Designing an antibody Fv against UPF0260 protein Pput_1301 from Pseudomonas putida

Target sequence: MIAENAPFWRRKTLEQLSQQEWESLCDGCGLCCLQKLEDEDDNSVYYTRIACKLLDLDTCQCSDYPNRFAHVPDCIQLTPGKADQFKWLPSTCGYRLVSEGKDLPAWHHLVCGDRQQVHEQRISQSGRMLSEHDVHEDDWEDHLIFRAS

Starting Fv, with VH and VL each numbered sequentially: VH: EVQLQESGPSLVKPSQTLSLTCSVTGDSVTSDAWSWIRKFPGNKLEYMGYISFSGHIRYHPSLKSRISITRDTSKNQHYLQLSSVTTEDTATYYCANYLPEYWGEGTLVTVSA VL: DIVLTQSPATLSVTPGDSVSLSCRASQSVYNFLHWYQQKSHESPRLLIKYTSELESGIPSRFSGSGSGTDFTLSINSVETEDFGMYFCQQDYSPIYTFGGGTKLEIK

The predicted pose of the binder on its target:
Amino acid sequence: MIAENAPFWRRKTLEQLSQQEWESLCDGCGLCCLQKLEDEDDNSVYYTRIACKLLDLDTCQCSDYPNRFAHVPDCIQLTPGKADQFKWLPSTCGYRLVSEGKDLPAWHHLVCGDRQQVHEQRISQSGRMLSEHDVHEDDWEDHLIFRAS
Amino acid sequence: EVQLQESGPSLVKPSQTLSLTCSVTGDSVTSDAWSWIRKFPGNKLEYMGYISFSGHIRYHPSLKSRISITRDTSKNQHYLQLSSVTTEDTATYYCANYLPEYWGEGTLVTVSA
Amino acid sequence: DIVLTQSPATLSVTPGDSVSLSCRASQSVYNFLHWYQQKSHESPRLLIKYTSELESGIPSRFSGSGSGTDFTLSINSVETEDFGMYFCQQDYSPIYTFGGGTKLEIK
């Protein structure tokens, strides 16, 4: 049976996704734009509440997504071929979930049709972040919020 | 549900070390940052310090020469030691997570001769 | 140290009144300001976190607002169970601090 009514992320491999389909996997949580600290002793990675200078702290959207690499050269570009880097993404991230063969959660806009649910369900840190412009890098360790898996 | 319970002496003599234990149930001691807060007579609250997720420690500057906060993951407990106490350390001592969201019931510690 | 100044020190009201409690920070704490209630013989209870987020299980008559240095806790139609101490607290700087408190008492 051809599952034409099945969502594209169940039907297609990552390599088969159009650019539009690929970009739509982003839930808009903004967590990947938070600054992270690595413990030198055991390589644990901790998320901070300190956001990239381009991130809008209320909408959790990059303020200049098309030109982000010009402003932030180290900004990671997520592509289907970089699956080994998806383990650093939050466990709720659409790119990580689909790369692991998992379904998208009920609050994901592709499932529910509402882009605000990621914020209303407190998946994002909307309203709980600080811009890296406002916090000296030496102070970032005072702003830890959770440990990456 | 997370529950916190303080234990330790209610009376300590001046110059001795105050030692308190916080027992955590319903969560792992490594899943949060853990703190000690005290309330003086007159309703003044003081955040004494915390131990973070990674084990890093921050102390109130006025206490940093006398305070130690530690944890024991095998017992799911965290501890407060406050050395060289005076009568000005008389307070109700609470353990809590770092924010805090969860508070213990508190234990009154009186410092007197 | 970030100093949090709460006003008034005491607020006497009749049940059914609506009230606002003020907390002013000596420097910006952005949205990292929280409110606690402490009734006689009880531990403090978190009411509101991050300025305006109502904690689960807290009645909707409580609300918070403000930003930066000026913050307000509002209670719409005070009930007899609401009398007690109210504290603001900041977790922007690791020397986390509490305000001096506002006592809400029956008139």
């Amino acid at each position: 049976m051809i599952a034409e009514n099945a969502p594209f992320w169940r039907r297609k491999t990552l390599e088969q996704l159009s650019q539009q389909e690929w970009e739509s996997l982003c839930d808009g949580c903004g967590l990947c734009c938070l600054q992270k600290l690595e413990d030198e002793d055991d390589n644990s990675v901790y998320y901070t509440r300190i956001a990239c200078k381009l991130l809008d702290l209320d909408t959790c959207q990059c303020s200049d997504y098309p030109n982000r690499f010009a402003h932030v050269p180290d900004c990671i570009q997520l592509t289907p071929g970089k699956a080994d880097q998806f383990k650093w993404l939050p466990s709720t991230c659409g790119y990580r979930l689909v790369s692991e063969g998992k379904d998208l959660p009920a609050w994901h806009h592709l499932v529910c049709g509402d882009r605000q649910q990621v914020h209303e369900q407190r998946i994002s840190q909307s309203g709980r972040m600080l811009s890296e412009h406002d916090v000296h890098e030496d102070d970032w360790e005072d702003h830890l919020i959770f440990r990456a898996s | 549900e997370v529950q916190l319970q303080e234990s330790g002496p209610s009376l300590v003599k001046p110059s001795q070390t105050l030692s308190l234990t916080c027992s955590v149930t319903g969560d792992s001691v490594t899943s949060d940052a853990w703190s000690w807060i005290r309330k003086f007579p007159g309703n003044k609250l003081e955040y004494m310090g915390y131990i973070s997720f990674s084990g890093h420690i921050r102390y109130h500057p006025s206490l940093k020469s006398r305070i130690s906060i530690t944890r024991d993951t095998s017992k799911n407990q965290h501890y407060l030691q406050l050395s060289s106490v005076t009568t000005e350390d008389t307070a109700t001592y609470y353990c809590a997570n770092y924010l805090p969201e969860y508070w213990g019931e508190g234990t009154l510690v009186t410092v007197s001769a | 140290d970030i100093v949090l100044t709460q006003s008034p020190a005491t607020l006497s009201v009749t049940p059914g009144d609506s009230v606002s409690l003020s907390c002013r920070a000596s420097q910006s704490v952005y949205n990292f300001l929280h409110w606690y209630q402490q009734k006689s013989h009880e531990s403090p209870r978190l009411l509101i976190k991050y300025t305006s987020e109502l904690e689960s299980g807290i009645p909707s008559r409580f609300s918070g607002s403000g930003s930066g240095t000026d913050f307000t806790l509002s209670i719409n139609s005070v009930e007899t169970e609401d009398f007690g101490m109210y504290f603001c607290q900041q977790d922007y700087s690791p020397i986390y601090t509490f305000g001096g408190g506002t006592k809400l008492e029956i008139k």

All structures and binding effects described here are computed predictions, and none has been tested by experiment.

Round 1. What do VL Y30E and F32I, both in CDR-L1, do to the starting design? Result: Predicted affinity decreases sharply, and the starting design remains the template. VL Y30 lies against target L130 and D134, and VL F32 against target R49, R128, M129 and L130. The variant cannot be placed reliably, so its contacts are unknown, but a glutamate near target D134 could be repelled.

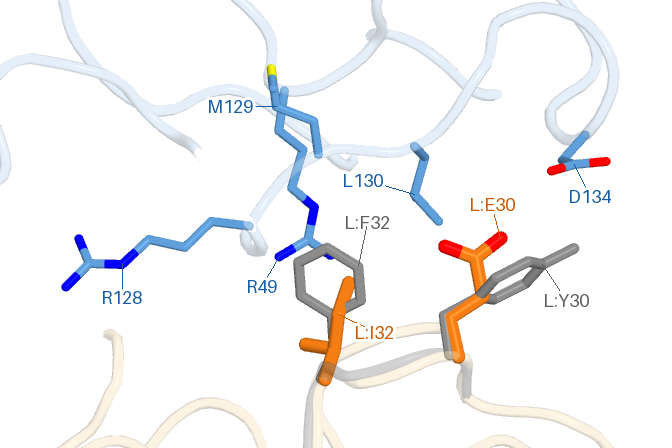
VL Y30E and F32I beside target R49, R128, M129, L130 and D134, with old side chains gray, new ones orange and target residues blue. Throughout, dashed lines are the polar contacts of just the one model drawn; some don't hold up in repeat predictions, and the text doesn't count them.

Round 2. How does the Fv respond to VH T30Y in CDR-H1 and S54N in CDR-H2? Result: It is predicted to bind better and becomes the template. VH position 30 makes no consistent contact as either residue, while VH N54 adds a hydrogen bond to the serine's packing on target Y46. The pose also moves, bringing VH A33 and S52 against target F146 and VH D32 against target R147. Neither mutation is tested alone.

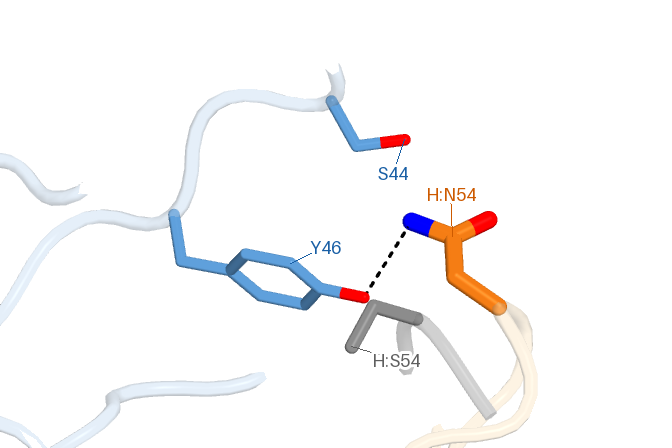
VH S54N with target S44 and Y46.

Round 3. What follows from VH Y50F in CDR-H2 and VL E53S in CDR-L2? Result: The pair is predicted to impair binding and is dropped. VH position 50 loses its packing on target F146. VL E53 forms salt bridges with target R122 and R128, whereas the short, neutral serine only grazes R122. Either loss could matter.

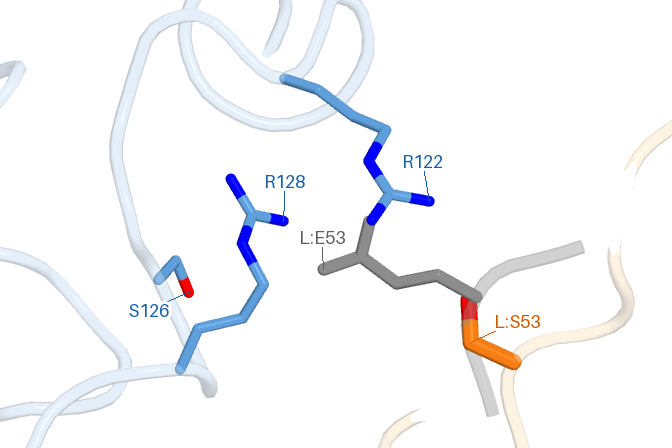
VL E53S with target R122, S126 and R128.

Round 4. What about VL N31L in CDR-L1 with VL E53Q? Result: These mutations are predicted to be tolerated, without gain, so the template stands. VL position 31 trades a hydrogen bond to the target G127 backbone for packing. VL Q53 gives up the salt bridges but hydrogen-bonds to target R122 and the S126 backbone, suggesting that a long polar side chain can substitute for the charge.

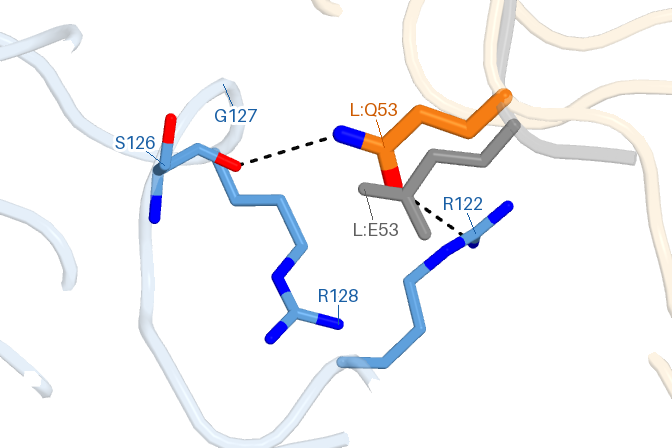
VL E53Q with target R122, S126, G127 and R128.

Round 5. How do VH S52G in CDR-H2 and VL E53R fare? Result: They are predicted to be highly damaging and are discarded. No dependable pose emerges. Glycine removes the VH side chain that rests on target F146, and arginine would put a positive charge by target R122 and R128, making repulsion a plausible contributor.

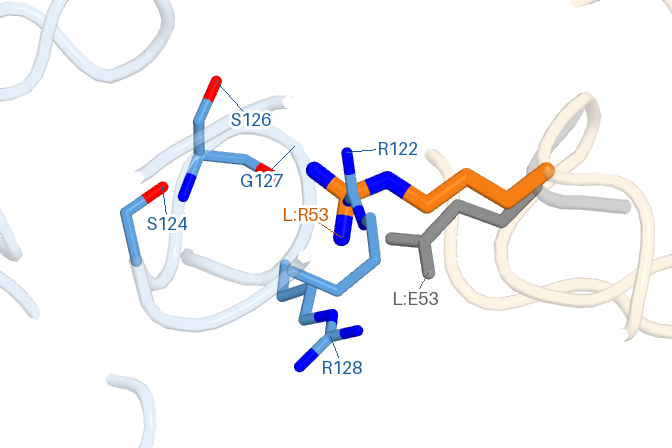
VL E53R with target R122, S124, S126, G127 and R128.

Round 6. What is the effect of VH Y50K and S52M? Result: Predicted affinity increases, and this variant is the new template. Both positions leave target F146 as the pose shifts: VH M52 meets target E141, and VH K50 just reaches target D142. VH F53 gains packing on target L144 and I145, and VH N54 a hydrogen bond to target E141. Although other contacts with target F146 and R147 disappear, the rearranged loop seems to fit better.

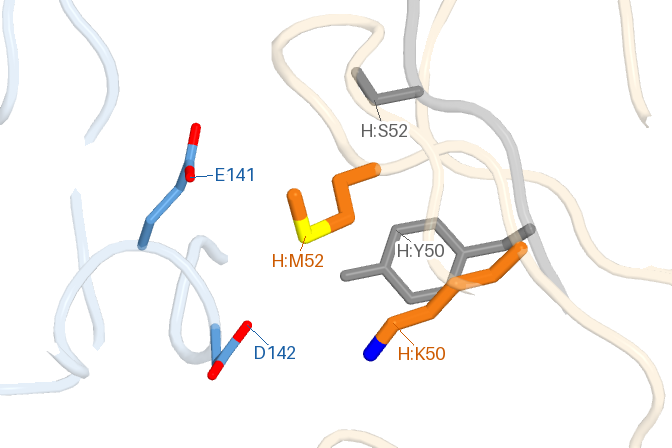
VH Y50K and S52M with target E141 and D142.

Round 7. What happens with VL F32W and VL Y50F, the latter in CDR-L2? Result: The Fv is predicted to bind much worse, and the template is kept. Both original rings lie against target R128, and the variant has no trustworthy pose. Tryptophan may be too bulky between target R49, R128, M129 and L130, though the lost tyrosine hydroxyl could also count.

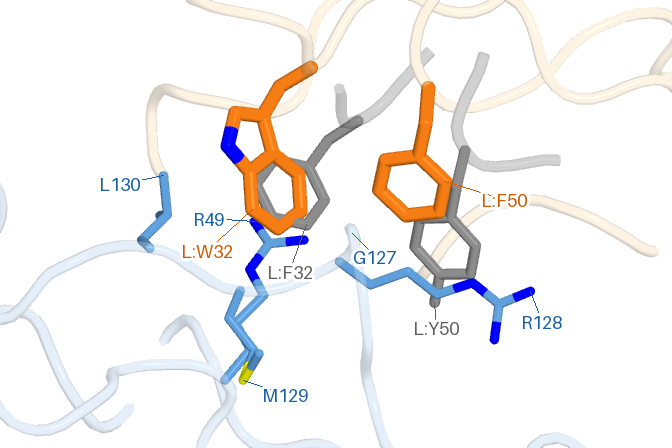
VL F32W and Y50F with target R49, G127, R128, M129 and L130.

Round 8. Where do VH M52K and R58K in CDR-H2, plus VL Y92I in CDR-L3, lead? Result: Predicted affinity is about the same, and none is adopted. VH K52 gains salt bridges with target E141 and D142 while VH position 58 loses them, perhaps an even exchange. VL I92 keeps the tyrosine's contact with target L130, but not its packing on target H143 or its backbone hydrogen bond to target R49.

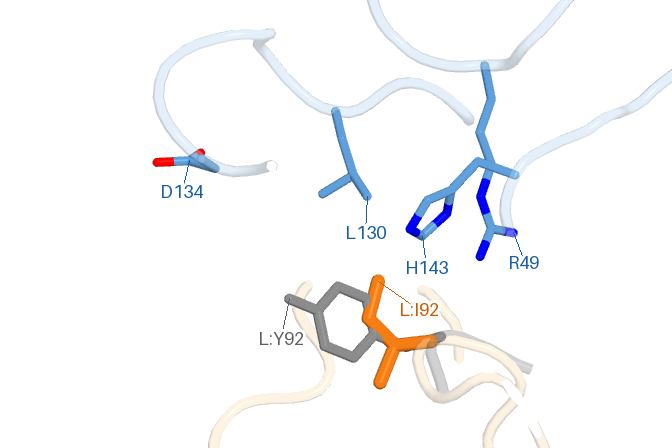
VL Y92I with target R49, L130, D134 and H143.

Round 9. What if VH R58K comes with VH H56K, also in CDR-H2? Result: The pair is predicted to be neutral, leaving the template unchanged. VH K56 replaces the histidine's hydrogen bond to target E141 with a salt bridge, while VH K58 loses the arginine's bridges. Again, a nearby positive charge may compensate.

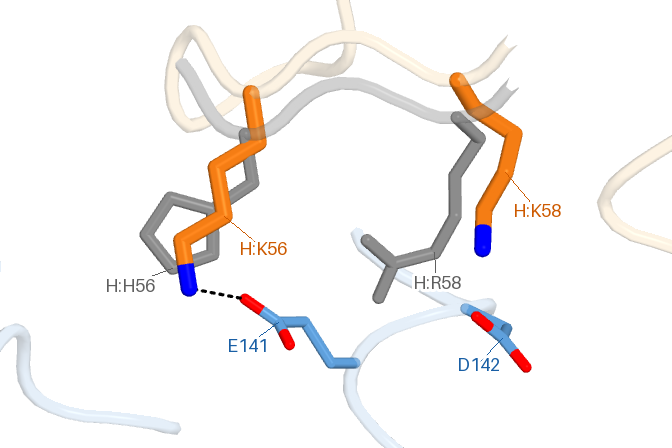
VH H56K and R58K with target E141 and D142.

Round 10. How do VH N54Y and VH Y98R, the latter in CDR-H3, compare with the template? Result: Predicted affinity decreases, so both are set aside. VH Y54 still packs against target Y46 and L144 but loses the hydrogen bond to target E141, and VH M52 also leaves E141. VH position 98 makes only marginal contact either way. Weaker engagement of target E141 is one possible cause.

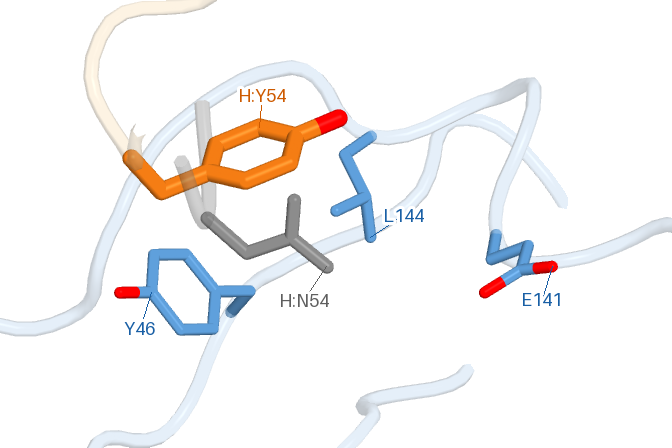
VH N54Y with target Y46, E141 and L144.

Round 11. What comes of VH F53Y and H56F in CDR-H2, together with VL E53T? Result: They are predicted to impair binding severely and are not retained. With no reliable pose, explanations are tentative. VH Y53 would bring a hydroxyl to hydrophobic target L144, I145 and F146, and VH F56 cannot hydrogen-bond to target E141. VL T53, like serine, is short and cannot form salt bridges with the target's arginines.

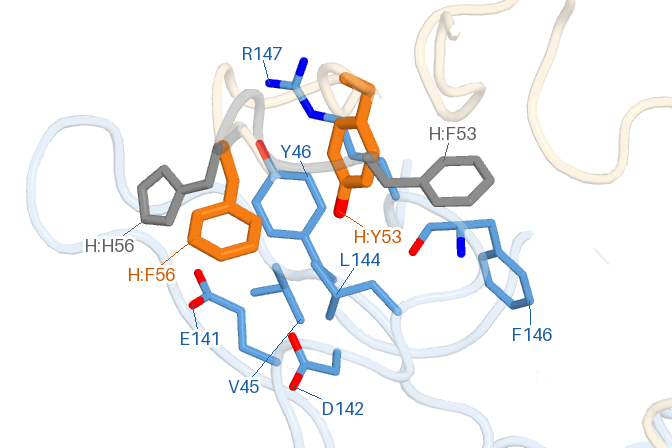
VH F53Y and H56F with target Y46, E141, D142, L144 and F146.

Round 12. What do VH Y98M, VL F32L and VL Y92A do together? Result: The combination is predicted to be advantageous and becomes the template. VL L32 holds target R49, R128 and L130 but releases M129, while VL A92 and VH M98 make only faint contacts. Elsewhere, VH K50 gains a salt bridge and a backbone hydrogen bond with target D142, as several VH contacts with target E141 fade. Smaller side chains may let the Fv settle differently, but no single mutation can be credited.

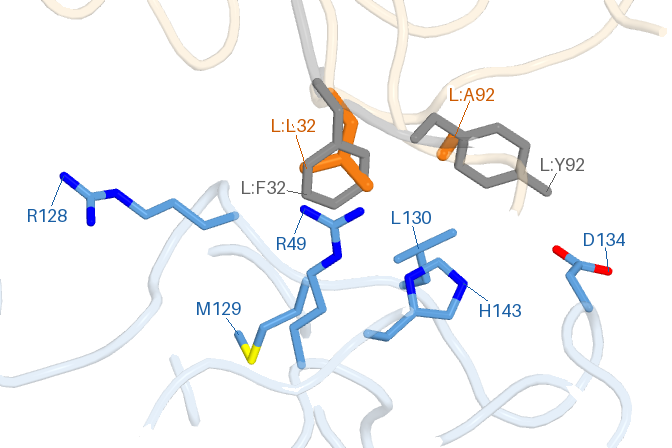
VL F32L and Y92A with target R49, R128, M129, L130, D134 and H143.

Round 13. What results from VL L32Q, with VL D91L and P94R in CDR-L3? Result: Predicted affinity falls steeply, and the template stays. VL L91 loses the aspartate's salt bridge and backbone hydrogen bond with target R49, and VL Q32 no longer packs against that arginine. VH K50 also loses its backbone hydrogen bond to target D142. New salt bridges from VL R94 to target D139 and D142, and a hydrogen bond from VL Q32 to the target R128 backbone, apparently cannot compensate.

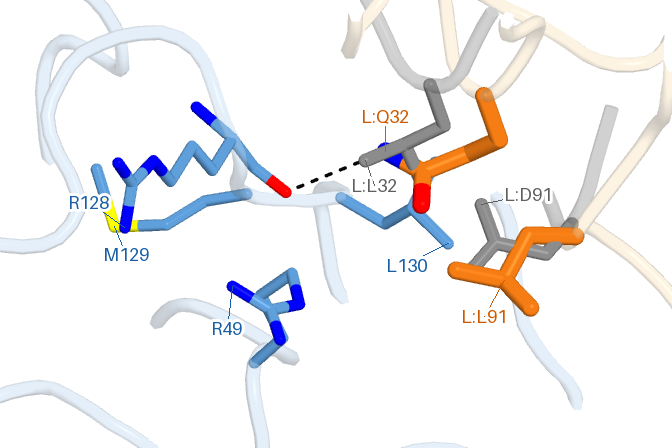
VL L32Q and D91L with target R49, R128, M129 and L130.

Round 14. How does VL L32F fare alongside the framework mutation VL K49R? Result: The variant is predicted to bind worse and is not carried forward. VL F32 regains target M129, but VL Y30 loses packing on target L57 and S131 and its hydrogen bond to target D134, perhaps displaced by the larger neighbor. VL position 49 still holds a positive charge near target R128.

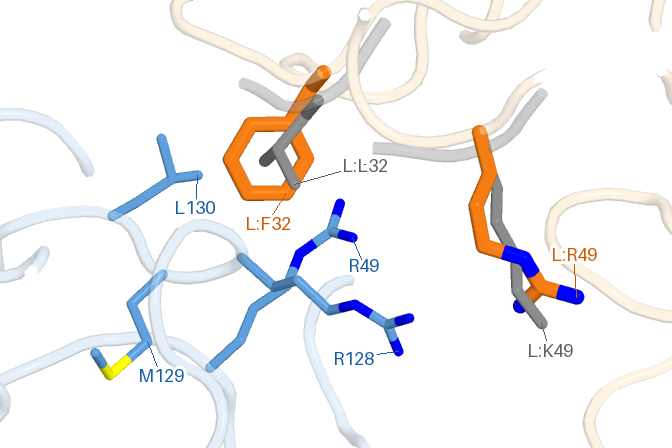
VL L32F and K49R with target R49, R128, M129 and L130.

The best design comes from round 12 and is predicted to bind far better than the starting Fv. It carries VH T30Y, Y50K, S52M, S54N and Y98M, plus VL F32L and Y92A.

Final sequence: VH: EVQLQESGPSLVKPSQTLSLTCSVTGDSVYSDAWSWIRKFPGNKLEYMGKIMFNGHIRYHPSLKSRISITRDTSKNQHYLQLSSVTTEDTATYYCANMLPEYWGEGTLVTVSA VL: DIVLTQSPATLSVTPGDSVSLSCRASQSVYNLLHWYQQKSHESPRLLIKYTSELESGIPSRFSGSGSGTDFTLSINSVETEDFGMYFCQQDASPIYTFGGGTKLEIK

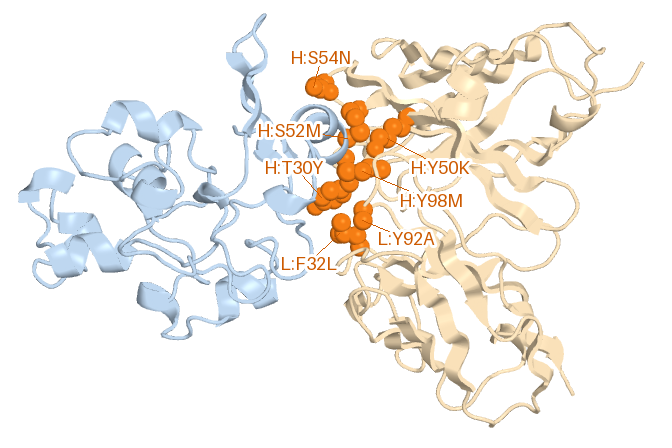
The final complex, with the target pale blue, the Fv pale orange and side chains that differ from the start as orange spheres.

Although every round combines mutations, the predictions favor a recognizable pattern. In CDR-H2, positive side chains at VH 50 and 58 and hydrogen-bond donors at VH 54 and 56 serve target D139, E141 and D142, while hydrophobic VH M52 and F53 cover the patch of target Y46, L144, I145 and F146. VL D91 pairs with target R49, and glutamate or glutamine at VL 53 engages target R122. Tyrosines at VL 30 and 50 meet target D134 and R128 respectively, and leucine at VL 32, accompanied by a small VL 92, suits the surface around target L130. The predictions argue against short or positive side chains at VL 53, tryptophan at VL 32, an acid at VL 30, and giving up the contacts with target R49.